# Design review of an antibody Fv against a Pedobacter MerR-like DNA-binding protein

Target, a MerR-like DNA-binding protein from Pedobacter: MENELITIRDYCVNYAIDPSFIQALEESGLIVLTIIDGNKFLHFEQLMEMDRYVHFHYDLEINIEGIDAIMNLLQKVKHMQHEIEHLKTHIHIHEGH

Starting Fv, numbered sequentially along each chain: VH: EVQLVESGAEVKKPGSSVKVSCKASGYIFFLYDIHWVRQAPGQGLEWMGGIAPIFGRAYYAQKFQGRVTITADESTSTAYMELSSLRSEDTAVYYCARTDFLDDDYLDVWGQGTTVTVSS VL: QSALTQPASVSGSLGQSVTISCTGTSSDVGYYGYFSWYQQHPGKAPNLMIYETTRLSGVSNRFSGSKSGNTASLTISGLQAEDEADYYCSSVALRGRYVFGGGTKLTVL

Folding the sequences together gives this model.
Amino acid sequence: MENELITIRDYCVNYAIDPSFIQALEESGLIVLTIIDGNKFLHFEQLMEMDRYVHFHYDLEINIEGIDAIMNLLQKVKHMQHEIEHLKTHIHIHEGH
Amino acid sequence: EVQLVESGAEVKKPGSSVKVSCKASGYIFFLYDIHWVRQAPGQGLEWMGGIAPIFGRAYYAQKFQGRVTITADESTSTAYMELSSLRSEDTAVYYCARTDFLDDDYLDVWGQGTTVTVSS
Amino acid sequence: QSALTQPASVSGSLGQSVTISCTGTSSDVGYYGYFSWYQQHPGKAPNLMIYETTRLSGVSNRFSGSKSGNTASLTISGLQAEDEADYYCSSVALRGRYVFGGGTKLTVL
Repeated sequence: MENELITIRDYCVNYAIDPSFIQALEESGLIVLTIIDGNKFLHFEQLMEMDRYVHFHYDLEINIEGIDAIMNLLQKVKHMQHEIEHLKTHIHIHEGH
Repeated sequence: EVQLVESGAEVKKPGSSVKVSCKASGYIFFLYDIHWVRQAPGQGLEWMGGIAPIFGRAYYAQKFQGRVTITADESTSTAYMELSSLRSEDTAVYYCARTDFLDDDYLDVWGQGTTVTVSS
Repeated sequence: QSALTQPASVSGSLGQSVTISCTGTSSDVGYYGYFSWYQQHPGKAPNLMIYETTRLSGVSNRFSGSKSGNTASLTISGLQAEDEADYYCSSVALRGRYVFGGGTKLTVL
């Protein structure tokens, strides 16, 4: 557990991230931070997710509310795309008779 | 079925510009970012920048900021990279490649590459 | 200068195993630990082989990826002549930037 943690302070300093952005992500429910002795940490497993939010905000200039909406909408689009590909496979199998 | 097909080879003079196209097919275009990676003869891969077509927003490696412009046209599922003020060291193969906007951070499909030769 | 360090070359005999390492050399890369591996034959585009430890569809099970700390490793077992190629590791640095290692030339003896 401890070997796979980074403090929010270290994360923000190392990656030039405004700490208020991390707070906003937490308050919006987009990430869940680990709290040990009153200090906030990220698991290394969360770094891919954080990179996505950082990219959206700093590279694409999207605010927190926009990130939340985008994550929800694009997950639905990808689900629909998966269902379309599945249905195409099912139709192909039936046509093979 | 998923493909990125790039425009043909270019020979350019120093000081001019080149614009390479990358036509995507077989997937929903805006679900993926398009990245540009170049490779000079005998050299490694060098990331230049990318674009999120859903927002029309490009982002660039600092080395190329000011010289490269990346755009996308959703109606034709095509991304473009334009490099200006060409010099002989810009001679390279220019690849486009895609990455999933939401899930994975790897370049899963690559174009065939466009050779750009800058010579006098 | 690459934030990912790879050996310039490795070699192995047919049927042997070889391992190519990739180590993050900066704070921009050291926390991610998410590596991908690309194979490139002469005159061809790079081809994604492995993301982290997962092989892409159609990639031989002779290729495997592993990771320990900031170091990723690509292992090729049962080495074959067609494995002779350049191999690049990559990671995503923060702010959406892709970083490539300098590449490793694999020679099959």

All structures and binding effects described here were computed, and none was tested experimentally.

## Heavy D103→I

Heavy D103→I was predicted to be deleterious relative to the starting design, which remained the current lead. This CDR-H3 aspartate had only grazed target R52 and K78, and the mutant could not be placed reliably. Losing a negative charge near two basic residues may have mattered more than the sparse contact suggested.

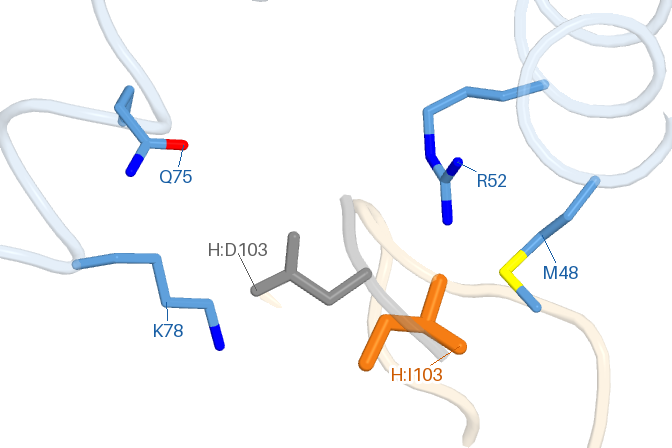
Heavy D103→I, with the old side chain in gray, the new one in orange, and target M48, R52, Q75 and K78 in blue. The close-ups each come from a single predicted structure, whose polar contacts are dashed; only those that persist from model to model count as bonds in the text.

## Heavy L102→G / light Y32→F

Predicted binding was essentially unchanged by heavy L102→G / light Y32→F, and the pair was not kept. Glycine in CDR-H3 preserved the backbone hydrogen bond to target R52 but gave up leucine's packing against target M71, L74 and K78. In CDR-L1, phenylalanine retained target L47 and added Y15, while light G96 lost its backbone hydrogen bond to target D59. Gains and losses may have offset each other.

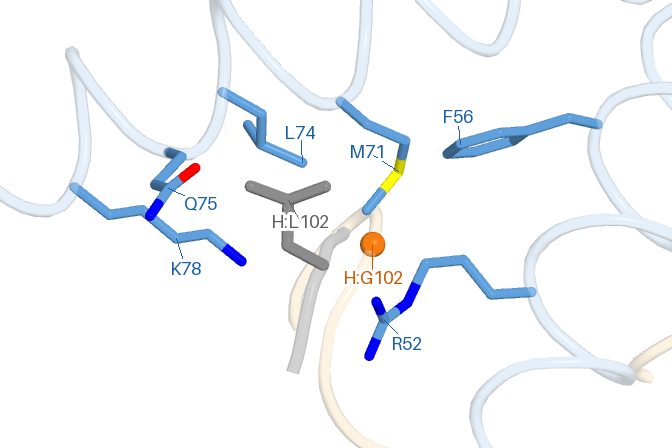
Heavy L102→G beside target R52, M71, L74 and K78.

## Heavy F101→Q

Heavy F101→Q scored about level with the current lead and was set aside. The CDR-H3 ring had rested on a hydrophobic patch formed by target F56, L60, I70 and L74. The mutant's binding mode was uncertain, so contacts did not explain why a polar replacement was tolerated.

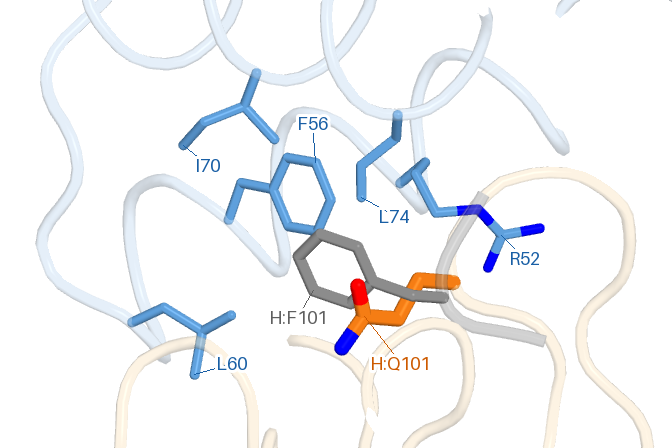
Heavy F101→Q with target F56, L60, I70 and L74.

## Heavy Y59→H / heavy D105→M

Predicted affinity decreased with heavy Y59→H / heavy D105→M, and both were dropped. The CDR-H2 tyrosine had covered target H55, D59 and L60, while the CDR-H3 aspartate touched target M48 near the like-charged D51. No dependable pose emerged. Losing the tyrosine's packing may have outweighed any relief of repulsion, but neither mutation was tried alone.

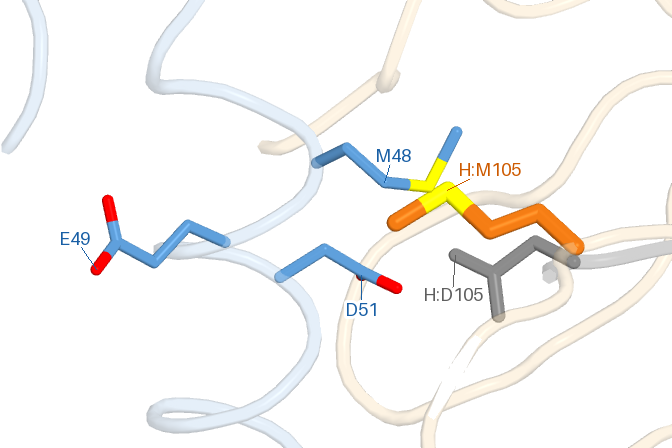
Heavy D105→M, overlaid on the earlier pose, near target M48, E49 and D51.

## Heavy D100→E / light Y32→H

Heavy D100→E / light Y32→H was predicted to be neutral, leaving the current lead in place. The longer CDR-H3 acid kept the salt bridge to target K78. Histidine exchanged target L47 for Y15 and D51, hydrogen-bonding to the latter, and light R95 gained a hydrogen bond to the target Y15 backbone. Possibly balancing these gains, heavy I28 left target Q81, and heavy D105 lost target M48, although it also escaped the nearby charge of target D51.

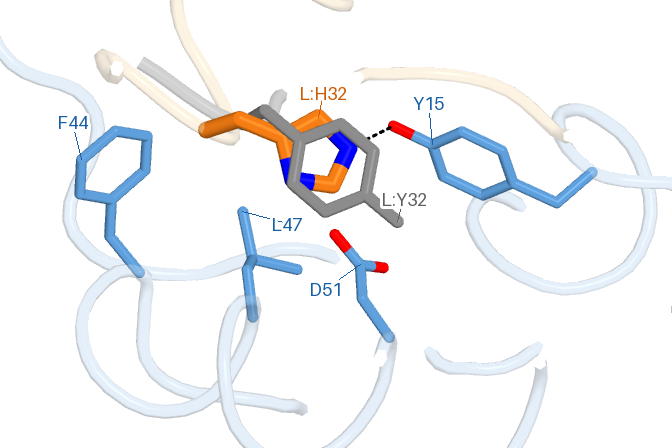
Light Y32→H among target Y15, F44, L47 and D51.

## Heavy F30→W / heavy F101→D

The heavy F30→W / heavy F101→D mutant scored below the current lead and was discarded. Heavy F30 in CDR-H1 had leaned on target V77, and neither replacement could be located with confidence. Since glutamine had been tolerated at heavy 101, losing that ring seemed an insufficient explanation. A charge against the hydrophobic patch, or tryptophan's bulk, was more plausible.

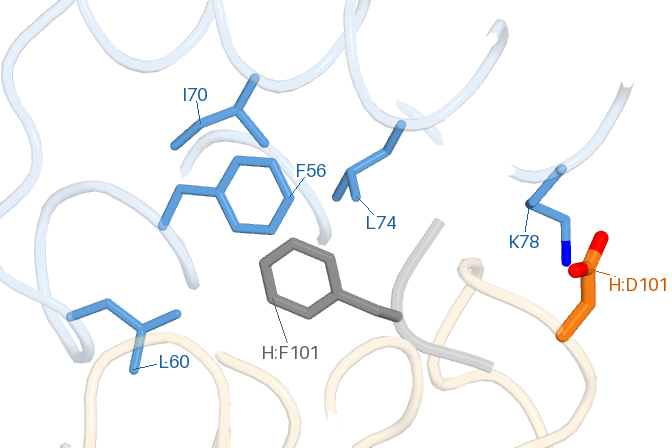
Heavy F101→D, overlaid on the earlier pose, with target F56, L60, I70 and L74.

## Heavy Y32→N / heavy D103→K / light Y32→N

Predicted binding was weaker for heavy Y32→N / heavy D103→K / light Y32→N, so none was retained. Heavy Y32 in CDR-H1 had made no consistent contact, whereas light Y32 had touched target L47. The mutant's pose was unresolved. Lysine near target R52 and K78 could have been repelled, consistent with a preference for an acid at heavy 103, though either asparagine might also have contributed.

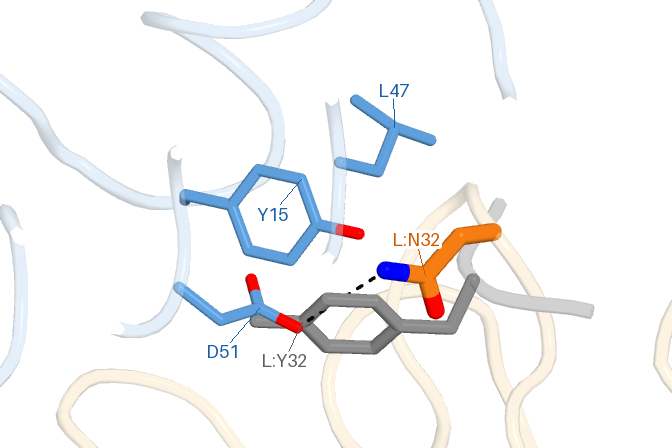
Light Y32→N near target Y15, L47 and D51.

## Heavy R57→K / light G30→R

Heavy R57→K / light G30→R was predicted to be beneficial and became the current lead. In CDR-H2, lysine kept the contact with target L60 and the salt bridge to E61, though it no longer packed against that glutamate. The CDR-L1 arginine found no steady partner. Elsewhere, heavy L102 gained target F56, heavy D105 was no longer close to target D51, and light Y34 lost its contacts with target F44 and L47. The benefit may therefore have been indirect, and it could not be assigned to either mutation.

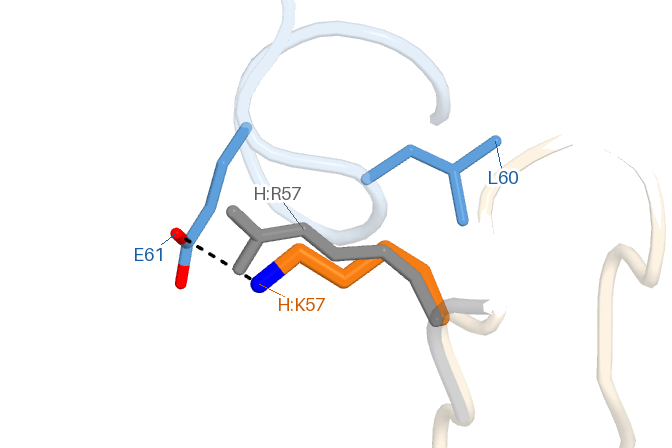
Heavy R57→K beside target L60 and E61.

## Heavy L31→W / heavy A52→W / heavy F55→D

Predicted affinity decreased sharply with heavy L31→W / heavy A52→W / heavy F55→D, which was rejected. Heavy L31 in CDR-H1 had contacted target V77. In CDR-H2, heavy A52 had met target L60, and heavy F55 had met target I62 and I70. The mutant had no reliable placement, perhaps because two large rings and a charge fitted poorly against this nonpolar surface.

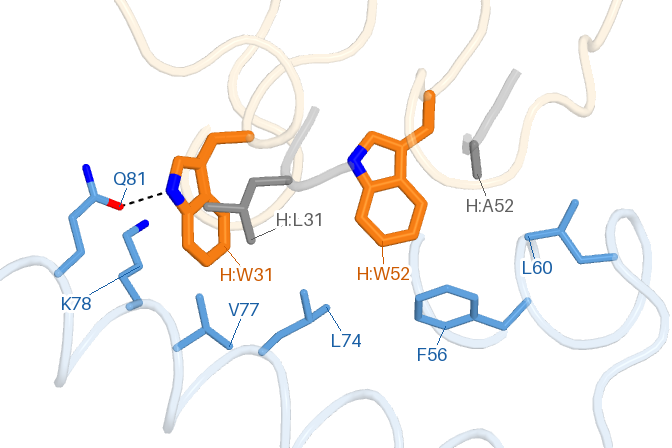
Heavy L31→W / heavy A52→W with target F56, L60, L74 and V77.

## Light Y31→K / light Y34→A

Light Y31→K / light Y34→A left predicted affinity about the same and was not adopted. Lysine lost the tyrosine's contacts with target I6 and F44, while alanine still reached target M48. Light Y32 picked up target F44, and light R95 stopped packing against target D59. Both replaced CDR-L1 rings thus appeared dispensable, possibly because a neighbor compensated.

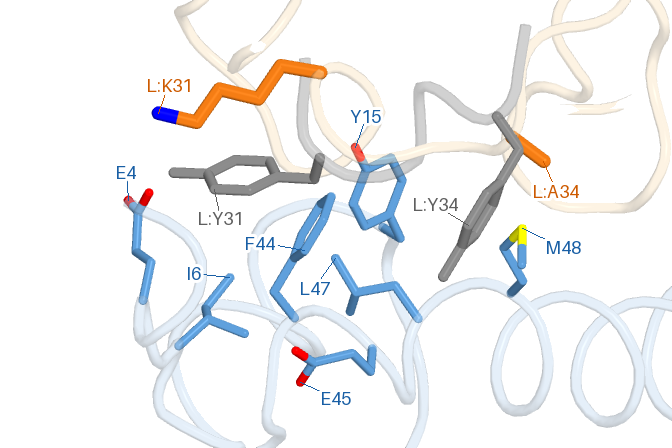
Light Y31→K / light Y34→A near target I6, F44, L47 and M48.

## Heavy D33→K / heavy Y59→D / heavy F101→P

Heavy D33→K / heavy Y59→D / heavy F101→P scored far below the current lead and went no further. Heavy D33 in CDR-H1 had only brushed target H55, but both aromatic residues had packed around target L60. With no trustworthy pose, possible causes included an acid facing target D59, proline distorting CDR-H3, and the charge reversal at heavy 33.

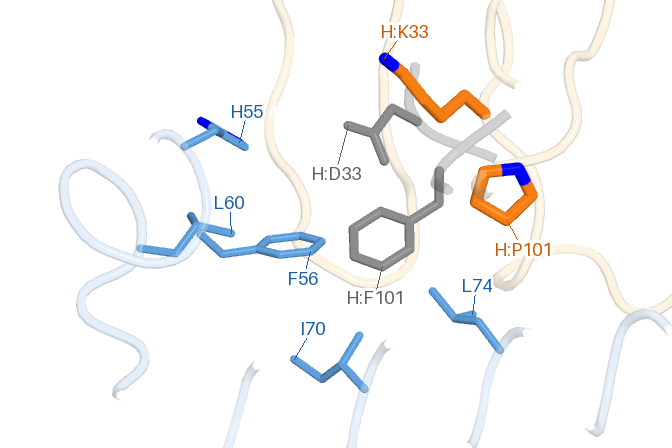
Heavy F101→P / heavy D33→K with target H55, F56, L60, I70 and L74.

## Light L94→F

Predicted binding was stronger with light L94→F, which was carried forward. In the current lead, this CDR-L3 leucine had touched only target Y15, whereas phenylalanine reached target Y15, I17 and V54. Light D28 also gained a hydrogen bond to target Y15, and light R95 settled against target H55. The larger ring probably filled this hydrophobic site better, outweighing a lost salt bridge between heavy D103 and target R52.

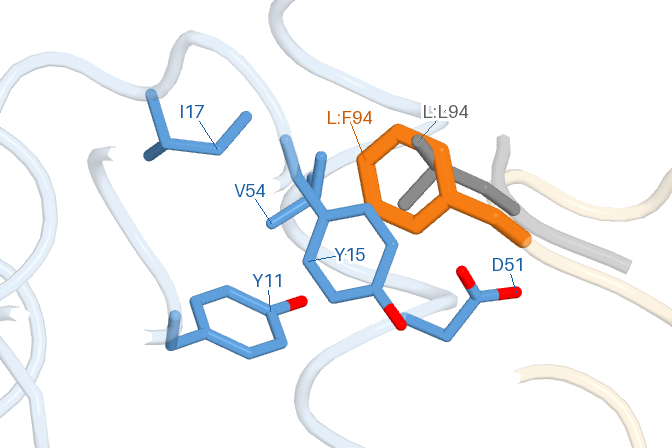
Light L94→F among target Y11, Y15, I17 and V54.

## Light V92→E

Light V92→E was predicted to be deleterious, so valine stayed. This CDR-L3 position had lacked a stable contact, and glutamate reached target M48. However, light Y31 lost target F44, and light Y32 lost target Y15 and L47. Accommodating a charge beside methionine may have disturbed CDR-L1.

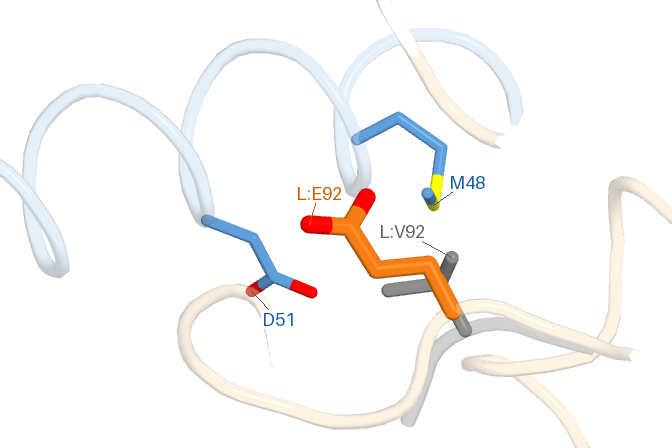
Light V92→E near target M48 and D51.

## Heavy D103→E / heavy D104→M / light Y31→L

Predicted affinity increased with heavy D103→E / heavy D104→M / light Y31→L, making this mutant the current lead. Glutamate preserved the salt bridge that heavy D103 had by then formed with target K78. Methionine lay against target R52 and H55, where aspartate had scarcely reached R52. Leucine gave up the tyrosine's contacts with target I6, F44 and L47, but light V29 and R30 took over the latter two. Heavy L102 lost target M71, and light Y32 lost target Y15 and L47. Methionine's added packing was a plausible contributor, although no mutant isolated it.

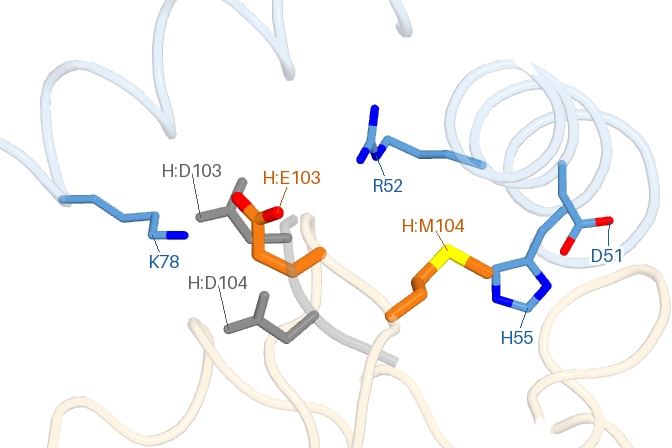
Heavy D104→M / heavy D103→E with target D51, R52, H55 and K78, the earlier binder overlaid on the mutant's pose.

## Heavy A52→I / light Y32→E

Predicted binding was much weaker for heavy A52→I / light Y32→E, and the current lead stood. Alanine had sat against target L60, while light Y32 no longer had a regular partner. The mutant could not be positioned confidently. Isoleucine may have crowded CDR-H2, or glutamate may have been repelled by target D51.

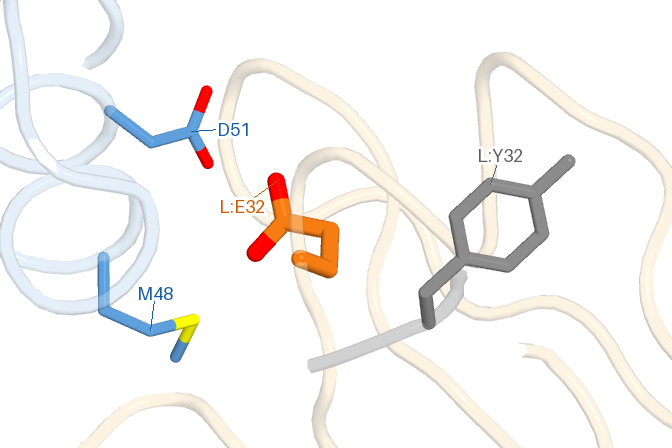
Light Y32→E, overlaid on the earlier pose, near target M48 and D51.

## The final design and the target's preferences

The best design combined heavy R57→K / D103→E / D104→M with light G30→R / Y31→L / L94→F. It scored far above the start, and its interface was predicted with moderate confidence.

Final Fv: VH: EVQLVESGAEVKKPGSSVKVSCKASGYIFFLYDIHWVRQAPGQGLEWMGGIAPIFGKAYYAQKFQGRVTITADESTSTAYMELSSLRSEDTAVYYCARTDFLEMDYLDVWGQGTTVTVSS VL: QSALTQPASVSGSLGQSVTISCTGTSSDVRLYGYFSWYQQHPGKAPNLMIYETTRLSGVSNRFSGSKSGNTASLTISGLQAEDEADYYCSSVAFRGRYVFGGGTKLTVL

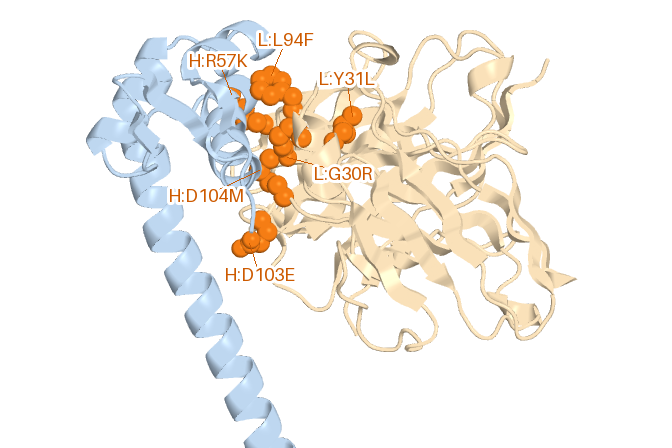
The final complex, with the target in pale blue, the binder in pale orange, and side chains that differ from the start as orange spheres.

The predictions favored nonpolar coverage of two target surfaces. Heavy A52, I54, F55, Y59, F101 and L102 covered the region around target F56, L60, I62, I70 and L74, although neutral mutants suggested some latitude at heavy 101 and 102. At target Y15, I17 and V54, phenylalanine at light 94 gave the only predicted gain traceable to a single mutation. Heavy M104 added a flexible, nonpolar side chain against target R52 and H55.

Around this packing, the models favored complementary charges. Acids at heavy 100 and 103 paired with target K78, heavy K57 with target E61, light R30 with target D51, and light R95 and R97 with target D59.

The predictions argued most directly against isoleucine at heavy 103 and glutamate at light 92. Less certainly, because these mutations came in combinations, they discouraged enlarging heavy A52, replacing heavy Y59, placing aspartate at heavy 55 or 101, and introducing proline at heavy 101, lysine at heavy 103 or glutamate at light 32.